The target is the cell division protein BolA from Gammaproteobacteria: MEIDDVKNLIVRQVPDAEIYVQGEGCNFSVDVISESFSGISKLNRQKKVLSAIKDQLATGEIHAMSVKAFTPEEWKALTLVSIQ

The starting binder is a nanobody, numbered sequentially along its chain: QVQLQESGGGLVQAGGSLRLSCAASGRTSDIVIMGWFRQAPGKEREFVAAIELLVGVLKYVDSVKGRFTISRDNSKNTVYLEMNSLKPEDTAVYYCGADTDLYYVSFDEPAFDYWGQGTQVTVSS

Predicted complex (target, then binder):
Amino acid sequence: MEIDDVKNLIVRQVPDAEIYVQGEGCNFSVDVISESFSGISKLNRQKKVLSAIKDQLATGEIHAMSVKAFTPEEWKALTLVSIQ
Amino acid sequence: QVQLQESGGGLVQAGGSLRLSCAASGRTSDIVIMGWFRQAPGKEREFVAAIELLVGVLKYVDSVKGRFTISRDNSKNTVYLEMNSLKPEDTAVYYCGADTDLYYVSFDEPAFDYWGQGTQVTVSS
Repeated sequence: MEIDDVKNLIVRQVPDAEIYVQGEGCNFSVDVISESFSGISKLNRQKKVLSAIKDQLATGEIHAMSVKAFTPEEWKALTLVSIQ
Repeated sequence: QVQLQESGGGLVQAGGSLRLSCAASGRTSDIVIMGWFRQAPGKEREFVAAIELLVGVLKYVDSVKGRFTISRDNSKNTVYLEMNSLKPEDTAVYYCGADTDLYYVSFDEPAFDYWGQGTQVTVSS
């Protein structure tokens, strides 16, 4: 699978998301930023993102995925620390 | 921190059926994958089946597809392996395993952190 394919799958499930994808072949790392994660537990954020690629996990088109899900506020706080 | 207890093994004739159960206890909220490996005498342990508990993805080794079914109860603390059309080649100790890494999901080689003691399945010809 290509990085853009992973991005497009996740956008279907989280339409307002800003998505950063790294990886190659069938192993990917994603950061997903969406206001829709506000008030949602880490577990339920994981479920929402993983549900977008459930079929690809089942077929083996994706073998492994690292998922980190943030609100825009959480992402901004992390970015500000990195700049400093 | 997670304990796994298998049950349901036994002796069965070829063509028969068995149902294995694996009950998890302890810090079960951390479990993201549960599954089954088996080890025949003189052979390496081999993957049989797994279920990813967040979104319900199932995986089977090719040799058991169509014959074995992995499932869970609604609590997500118990996983079952329905074994149908059993063959002598299915004879092994069956181990339940669990993976607890929330942020990383891998199915190509499940890495279980916790293991049960195993249950013997013997299929007579």

Every structure and every change in binding described here is a prediction, and none has been measured.

Q: Is binding to BolA preserved, improved, or reduced when the binder changes from F to T at position 107?

A: Preserved, by prediction, and the starting design remains the reference for comparison. In CDR3, F107 makes a backbone-to-backbone hydrogen bond with the target's H63. Such a bond needs no aromatic ring, which may explain the tolerance, but the candidate's pose is too uncertain to show whether it survives.

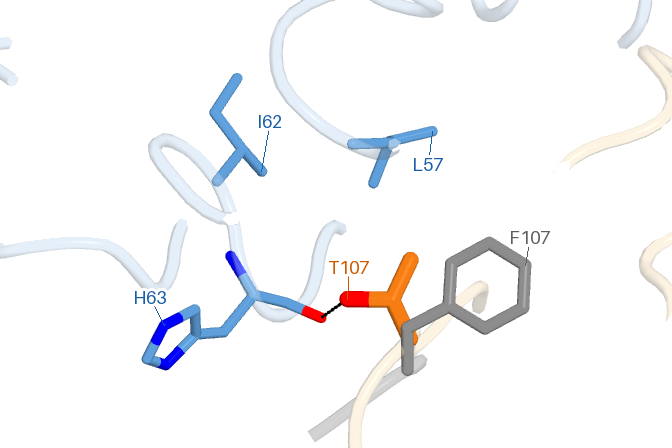
F (gray) to T (orange) at binder position 107, with target L57, I62 and H63 in blue. Throughout, dashed lines are the polar contacts of just the one model drawn; the text counts only contacts that most of the models share.

Q: Would G to D at position 56, with S to N at 106, be a gain or a loss for binding?

A: A predicted gain, and this candidate becomes the reference. S106 only grazes target H63 and A64, whereas the larger N106 rests against A64. Position 56 has no lasting target contact before or after. Binder Y104 gains contact with target M65, while hydrogen bonds from V55 to target K54 and from D108 to target H63 disappear. Neither change can be credited alone.

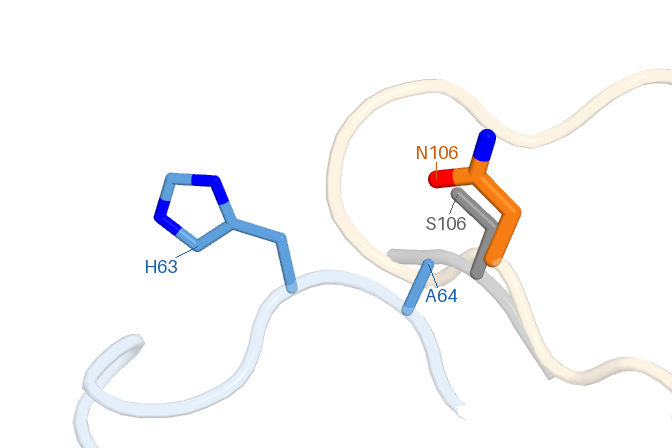
S to N at position 106, with target H63 and A64.

Q: Should V to I at position 57 be considered a gain-of-binding change?

A: Yes, the predicted gain is large, and this is the new reference. Both side chains lie against target K54, L57 and A58, but isoleucine's extra carbon probably fills that helical surface better. The hydrogen bonds from binder V55 and D108 return, and V105 reaches target L57. Target H63 loses its backbone bond to F107 and its packing with D108.

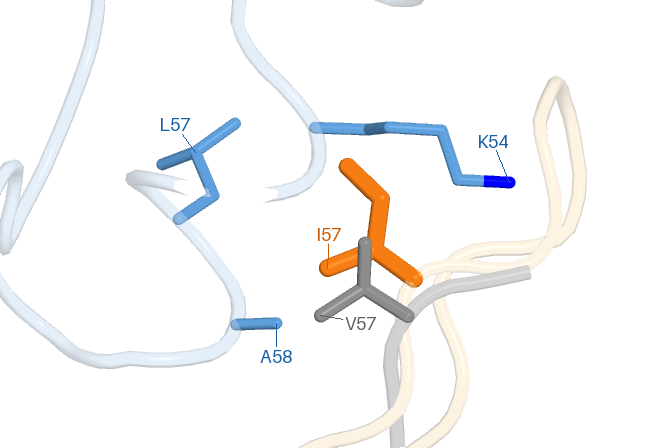
V to I at position 57, with target K54, L57 and A58.

Q: Is binding preserved, improved, or reduced following Y to L at position 103, Y to I at 104, F to Y at 107 and D to T at 108?

A: Greatly reduced in the prediction, so the reference stands. In the reference, Y103 touches target Q46 and pairs its backbone with V67, while Y104 covers target A64, M65 and S66. F107 brushes target L57, and D108 hydrogen-bonds to target H63. Losing the tyrosine rings could weaken this edge, but the candidate cannot be placed reliably.

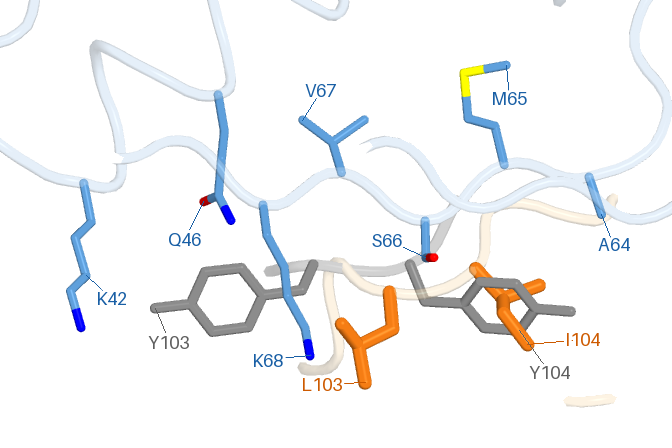
Y to L at 103 and Y to I at 104, with target residues including Q46, A64, M65, S66 and V67.

Q: Would V to T at position 32, with M to V at 34, be a gain or a loss?

A: A large predicted loss, and the pair is dropped. Neither CDR1 position holds a contact with BolA before or after, so the contacts do not explain the result.

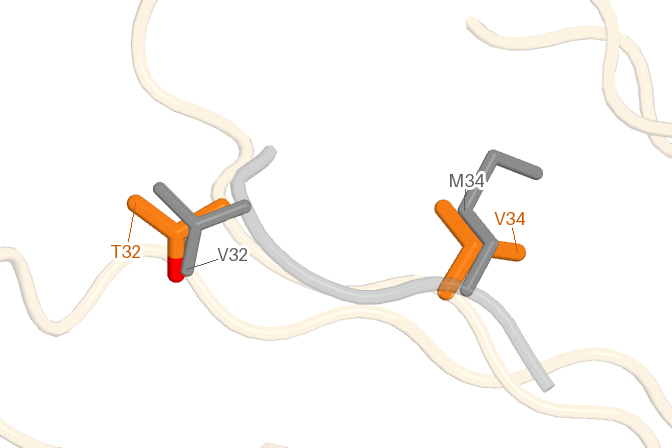
V to T at 32 and M to V at 34, with no target residue near enough to draw.

Q: Does a candidate with L to W at position 54, V to Q at 55, D to A at 56 and Y to F at 103 gain binding?

A: No, predicted binding falls sharply, and the reference is kept. Binder L54 and V55 normally cover target L43, K47, L50 and S51, with D56 skimming target K54 and Y103 meeting target Q46 and V67. A bulky ring and a polar amide may suit the leucine-rich patch poorly, though there is no dependable pose to confirm it.

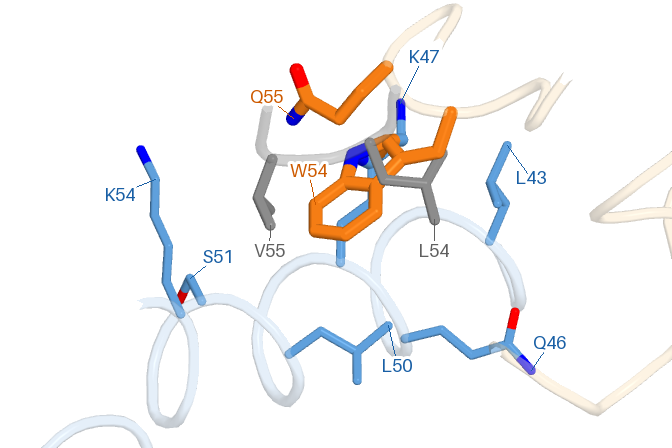
L to W at 54 and V to Q at 55, with target residues including L43, K47, L50 and S51.

Q: Is binding preserved, improved, or reduced after E to M at position 52, L to W at 54, Y to A at 104 and D to N at 108?

A: Much reduced, as modelled, so none is kept. The binder shifts: W54 hydrogen-bonds to target S51 and the K47 backbone but leaves L43, and V55 loses its hold on target K47, L50 and K54. A104 merely grazes target S66, where tyrosine covered a stretch of strand. M52 brushes target L57 instead of L50, and N108 retains the bond to target H63. The new hydrogen bonds apparently cannot repay the lost packing.

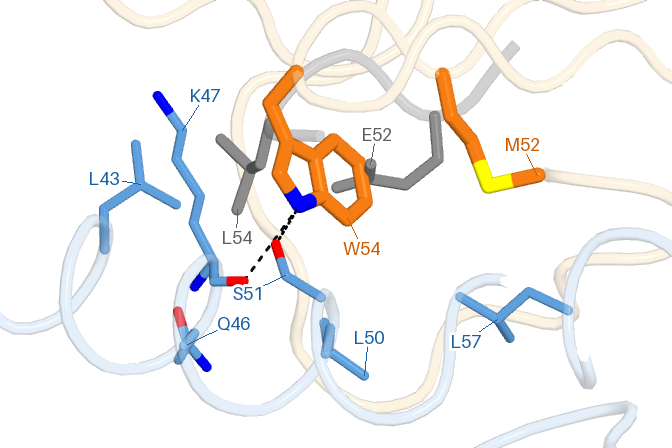
L to W at 54 and E to M at 52, with target residues including K47, L50, S51 and L57.

Q: Would Y to Q at position 103, Y to H at 104, V to Y at 105 and D to T at 108 be a gain or a loss?

A: A heavy computed loss, leaving the reference in place. Binder Y103 and V105 pair their backbones with target V67 and M65, Y104 lies along that strand, and D108 bonds to target H63. V105 also nestles against target L50 and L57, where tyrosine may be too large. The candidate's pose is unresolved, so this remains a guess.

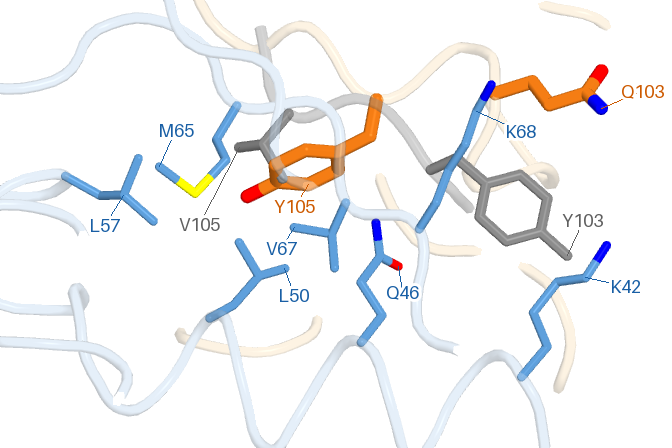
V to Y at 105 and Y to Q at 103, with target residues including Q46, L50, L57, M65 and V67.

Q: Should S to G at position 29, M to V at 34, F to Y at 112 and D to E at 113 count as a gain-of-binding set?

A: Yes, it gains predicted binding, and all four changes enter the reference. None of these positions steadily touches BolA in either form, so any effect is presumably indirect, perhaps through loop shape. Since V34 is acceptable here, its earlier loss may trace to T32 or to that pairing.

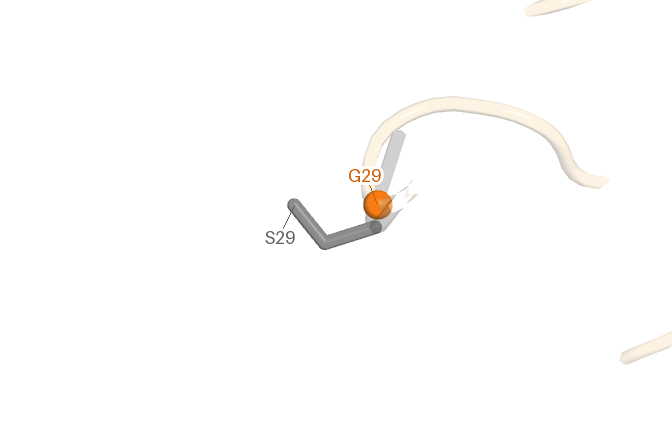
S to G at position 29, with no target residue near enough to draw.

Q: Is binding preserved, improved, or reduced following E to I at position 52, V to W at 55, V to F at 105 and N to K at 106?

A: Strongly reduced by prediction, and the candidate is set aside. In the reference, both valines press on target L50, E52 grazes it, and N106 rests on target A64. Two large rings might crowd L50, but the new arrangement is too uncertain to tell.

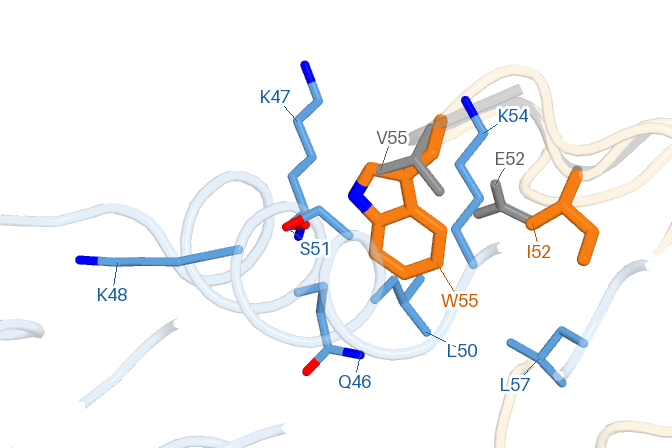
V to W at 55 and E to I at 52, laid onto the earlier pose, with target residues including K47, L50, S51 and K54.

Q: Would E to F at position 52 be a gain or a loss?

A: A large predicted loss, so E52 stays. Glutamate lightly touches target L50, while phenylalanine finds no stable contact. Binder V55 comes away from target K47 and S51, and V105 from target L50, although F107 gains contact with target L57 and H63. The ring seems to disturb its neighbours' fit.

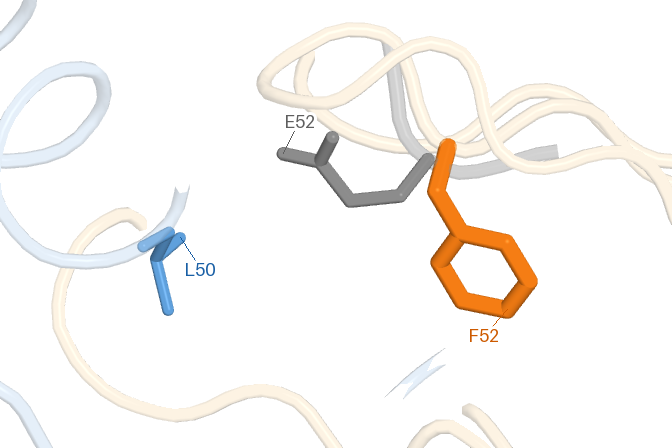
E to F at position 52, with target L50.

Q: Is N to S at position 106 a gain-of-binding change?

A: No, predicted binding is about the same, and the reference keeps N106. Restoring serine trades packing on target A64 for a light touch on H63 and A64. This hints that D56 mattered more in the earlier paired gain, though the surrounding sequence has since changed.

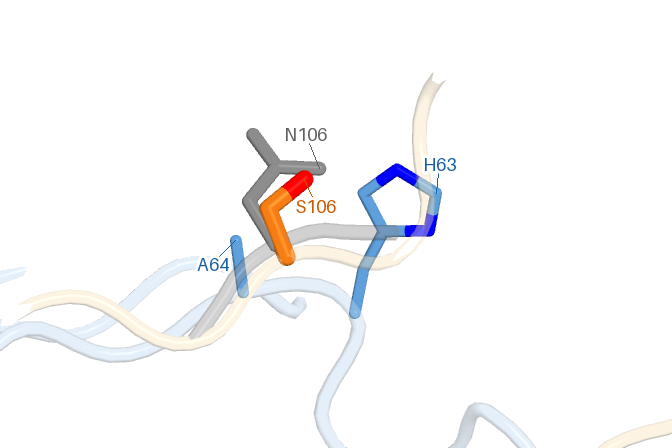
N to S at position 106, with target H63 and A64.

Q: Is binding preserved, improved, or reduced with L to M at position 54 and D to L at 108?

A: Greatly reduced, as computed, and neither is adopted. M54 keeps leucine's contacts with target L43, K47 and L50 and adds Q46. L108 lies against target H63, but its side chain cannot make aspartate's hydrogen bond. That lost bond or methionine's greater flexibility could each be costly.

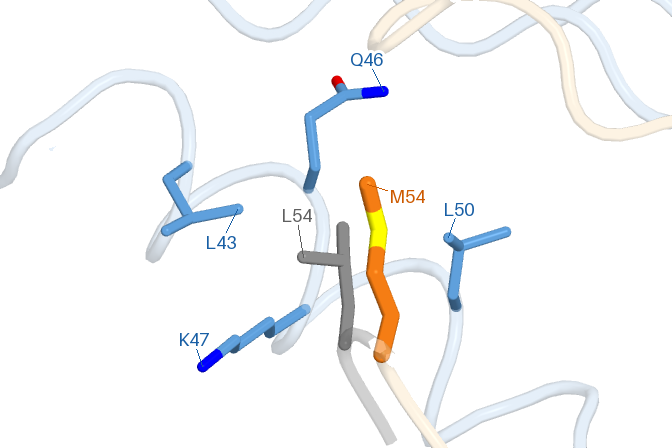
L to M at position 54, with target L43, Q46, K47 and L50.

Q: Would V to Y at position 55, with Y to T at 103, be a gain or a loss?

A: A steep predicted loss, so the reference holds. T103 keeps the backbone pairing with target V67 and adds hydrogen bonds to Q46 and S66. However, Y55 lacks valine's contact with target K47 and its backbone bond to K54, binder L54 leaves target L43 and L50, and Y104 leaves target M65. Added polar contacts again seem a poor exchange for nonpolar packing.

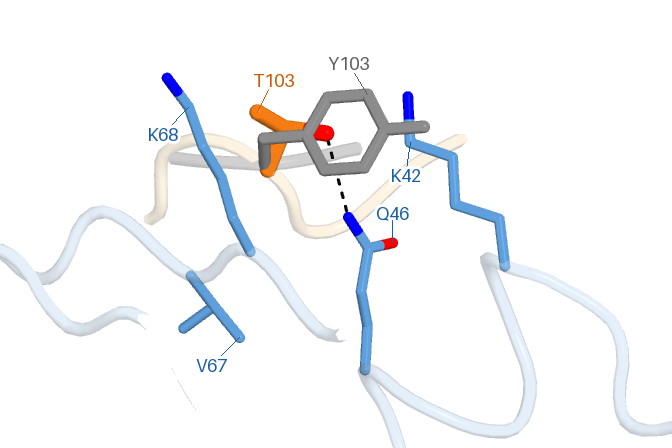
Y to T at position 103, with target K42, Q46, V67 and K68.

Q: Should L to D at position 54, with V to W at 55, be considered a gain-of-binding pair?

A: No, it is predicted to bind far more weakly and is discarded. D54 forms a salt bridge with target K47 but gives up L43 and L50. W55 touches the same residues as valine, without the backbone bond to target K54, and CDR3 loses contacts with target Q46 and M65. A surface salt bridge competes with water and probably cannot replace burial of the leucines.

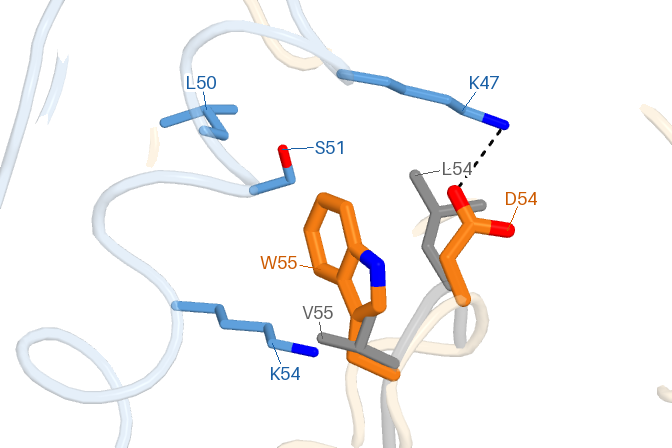
V to W at 55 and L to D at 54, the old binder laid onto the new pose, with target K47, L50, S51 and K54.

Q: Is binding preserved, improved, or reduced following N to P at position 106?

A: Severely reduced in the prediction, so N106 remains. Asparagine sits on target A64, just beside the backbone bond between binder V105 and target M65. Proline restricts the backbone and lacks an amide hydrogen, so it may distort a stretch that accepts serine or asparagine. No trustworthy pose is available to check this.

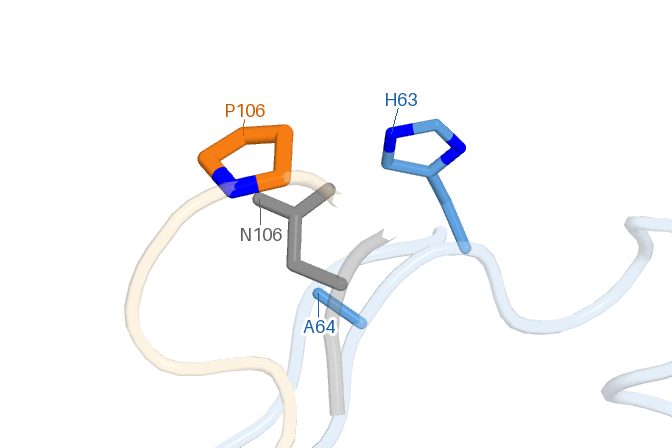
N to P at position 106, with target H63 and A64.

Q: Would L to E at position 54, with D to A at 108, be a gain or a loss?

A: A large modelled loss, and the reference is unchanged. E54 still touches target L43 and forms a salt bridge with K47, but no longer covers L50. A108 has no hold on target H63, and V55 slips off target S51. Both changes remove contacts, so the cost may be shared.

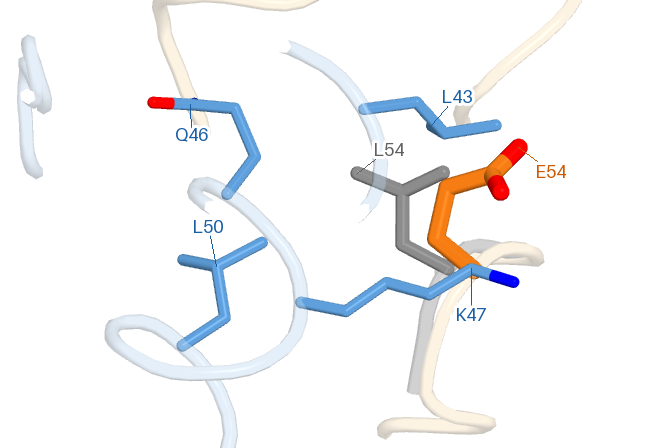
L to E at position 54, with target L43, Q46, K47 and L50.

Q: Does D to L at position 108, on its own, gain binding?

A: No, it loses predicted binding, and D108 is retained. The hydrogen bond to target H63 vanishes with no steady contact in its place. The loss is smaller than when M54 accompanies it, suggesting that methionine carries its own cost.

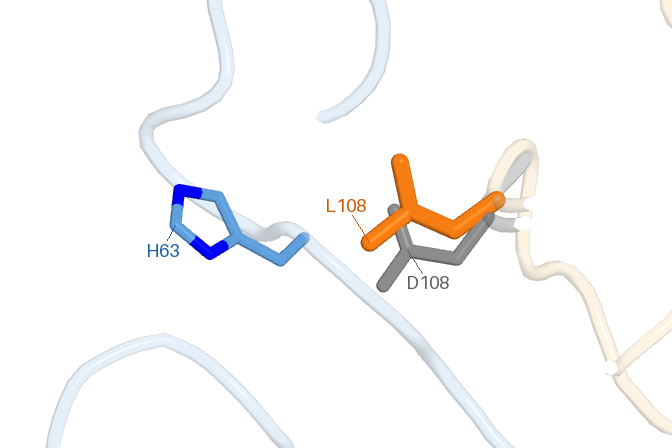
D to L at position 108, with target H63.

Q: Is binding preserved, improved, or reduced following I to W at position 57?

A: Greatly reduced by prediction, so I57 stays. Tryptophan keeps target L57 and reaches I62 but abandons K54 and A58. Binder V55 also loses target K47, and V105 loses target L50 and L57. The site appears to have room for one carbon more than valine, but not for a double ring.

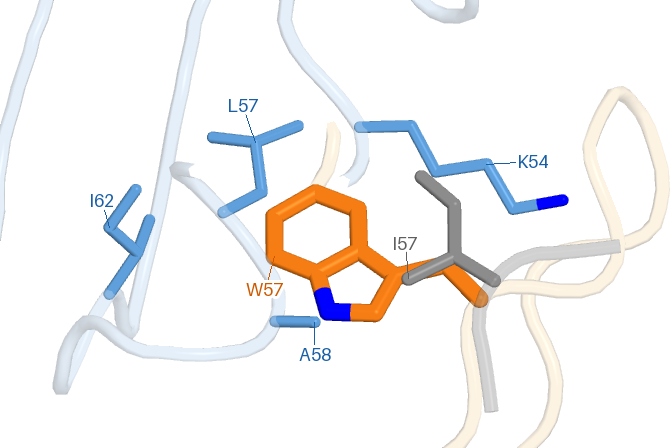
I to W at position 57, with target K54, L57, A58 and I62.

The best design overall is the last reference, predicted to bind far better than the start. It carries S to G at position 29, M to V at 34, G to D at 56, V to I at 57, S to N at 106, F to Y at 112 and D to E at 113, and its interface is modelled with confidence.

Its sequence is: QVQLQESGGGLVQAGGSLRLSCAASGRTGDIVIVGWFRQAPGKEREFVAAIELLVDILKYVDSVKGRFTISRDNSKNTVYLEMNSLKPEDTAVYYCGADTDLYYVNFDEPAYEYWGQGTQVTVSS

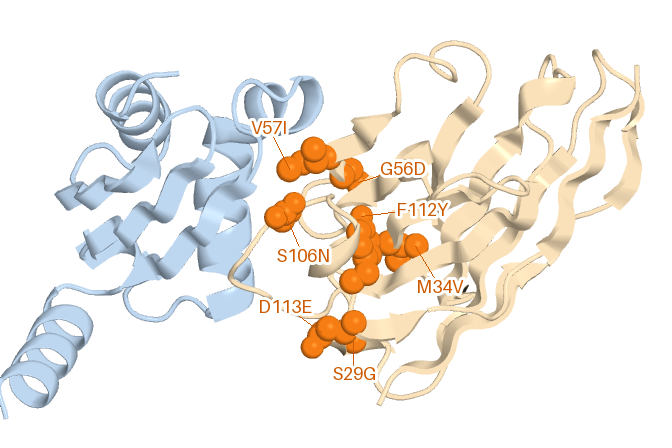
The final complex, with BolA pale blue, the binder pale orange and side chains that differ from the start as orange spheres.

Against BolA's helical face, the predictions favor branched, nonpolar side chains of modest size in CDR2. Binder L54 covers target L43, K47 and L50, and V55 covers target K47, L50, S51 and K54. Binder I57, the only change to give a gain on its own, fits against target K54, L57 and A58.

Along the target's strand, they favor a CDR3 whose backbone pairs with V67 and M65 through binder Y103 and V105. The favored design has tyrosines at 103 and 104 and a compact valine at 105, although these positions are never tested singly. Binder L102 adds contact with target K42 and Q46. Position 106 accepts asparagine or serine, and position 108 appears to need a hydrogen-bond partner for target H63, such as aspartate.

The predictions disfavor phenylalanine at binder position 52, tryptophan at 57, proline at 106 and leucine at 108. Combined changes also argue against acidic residues at 54 and large rings at 54, 55 or 105. On this surface, extra hydrogen bonds and salt bridges are not expected to help when they come at the cost of packing around target L50.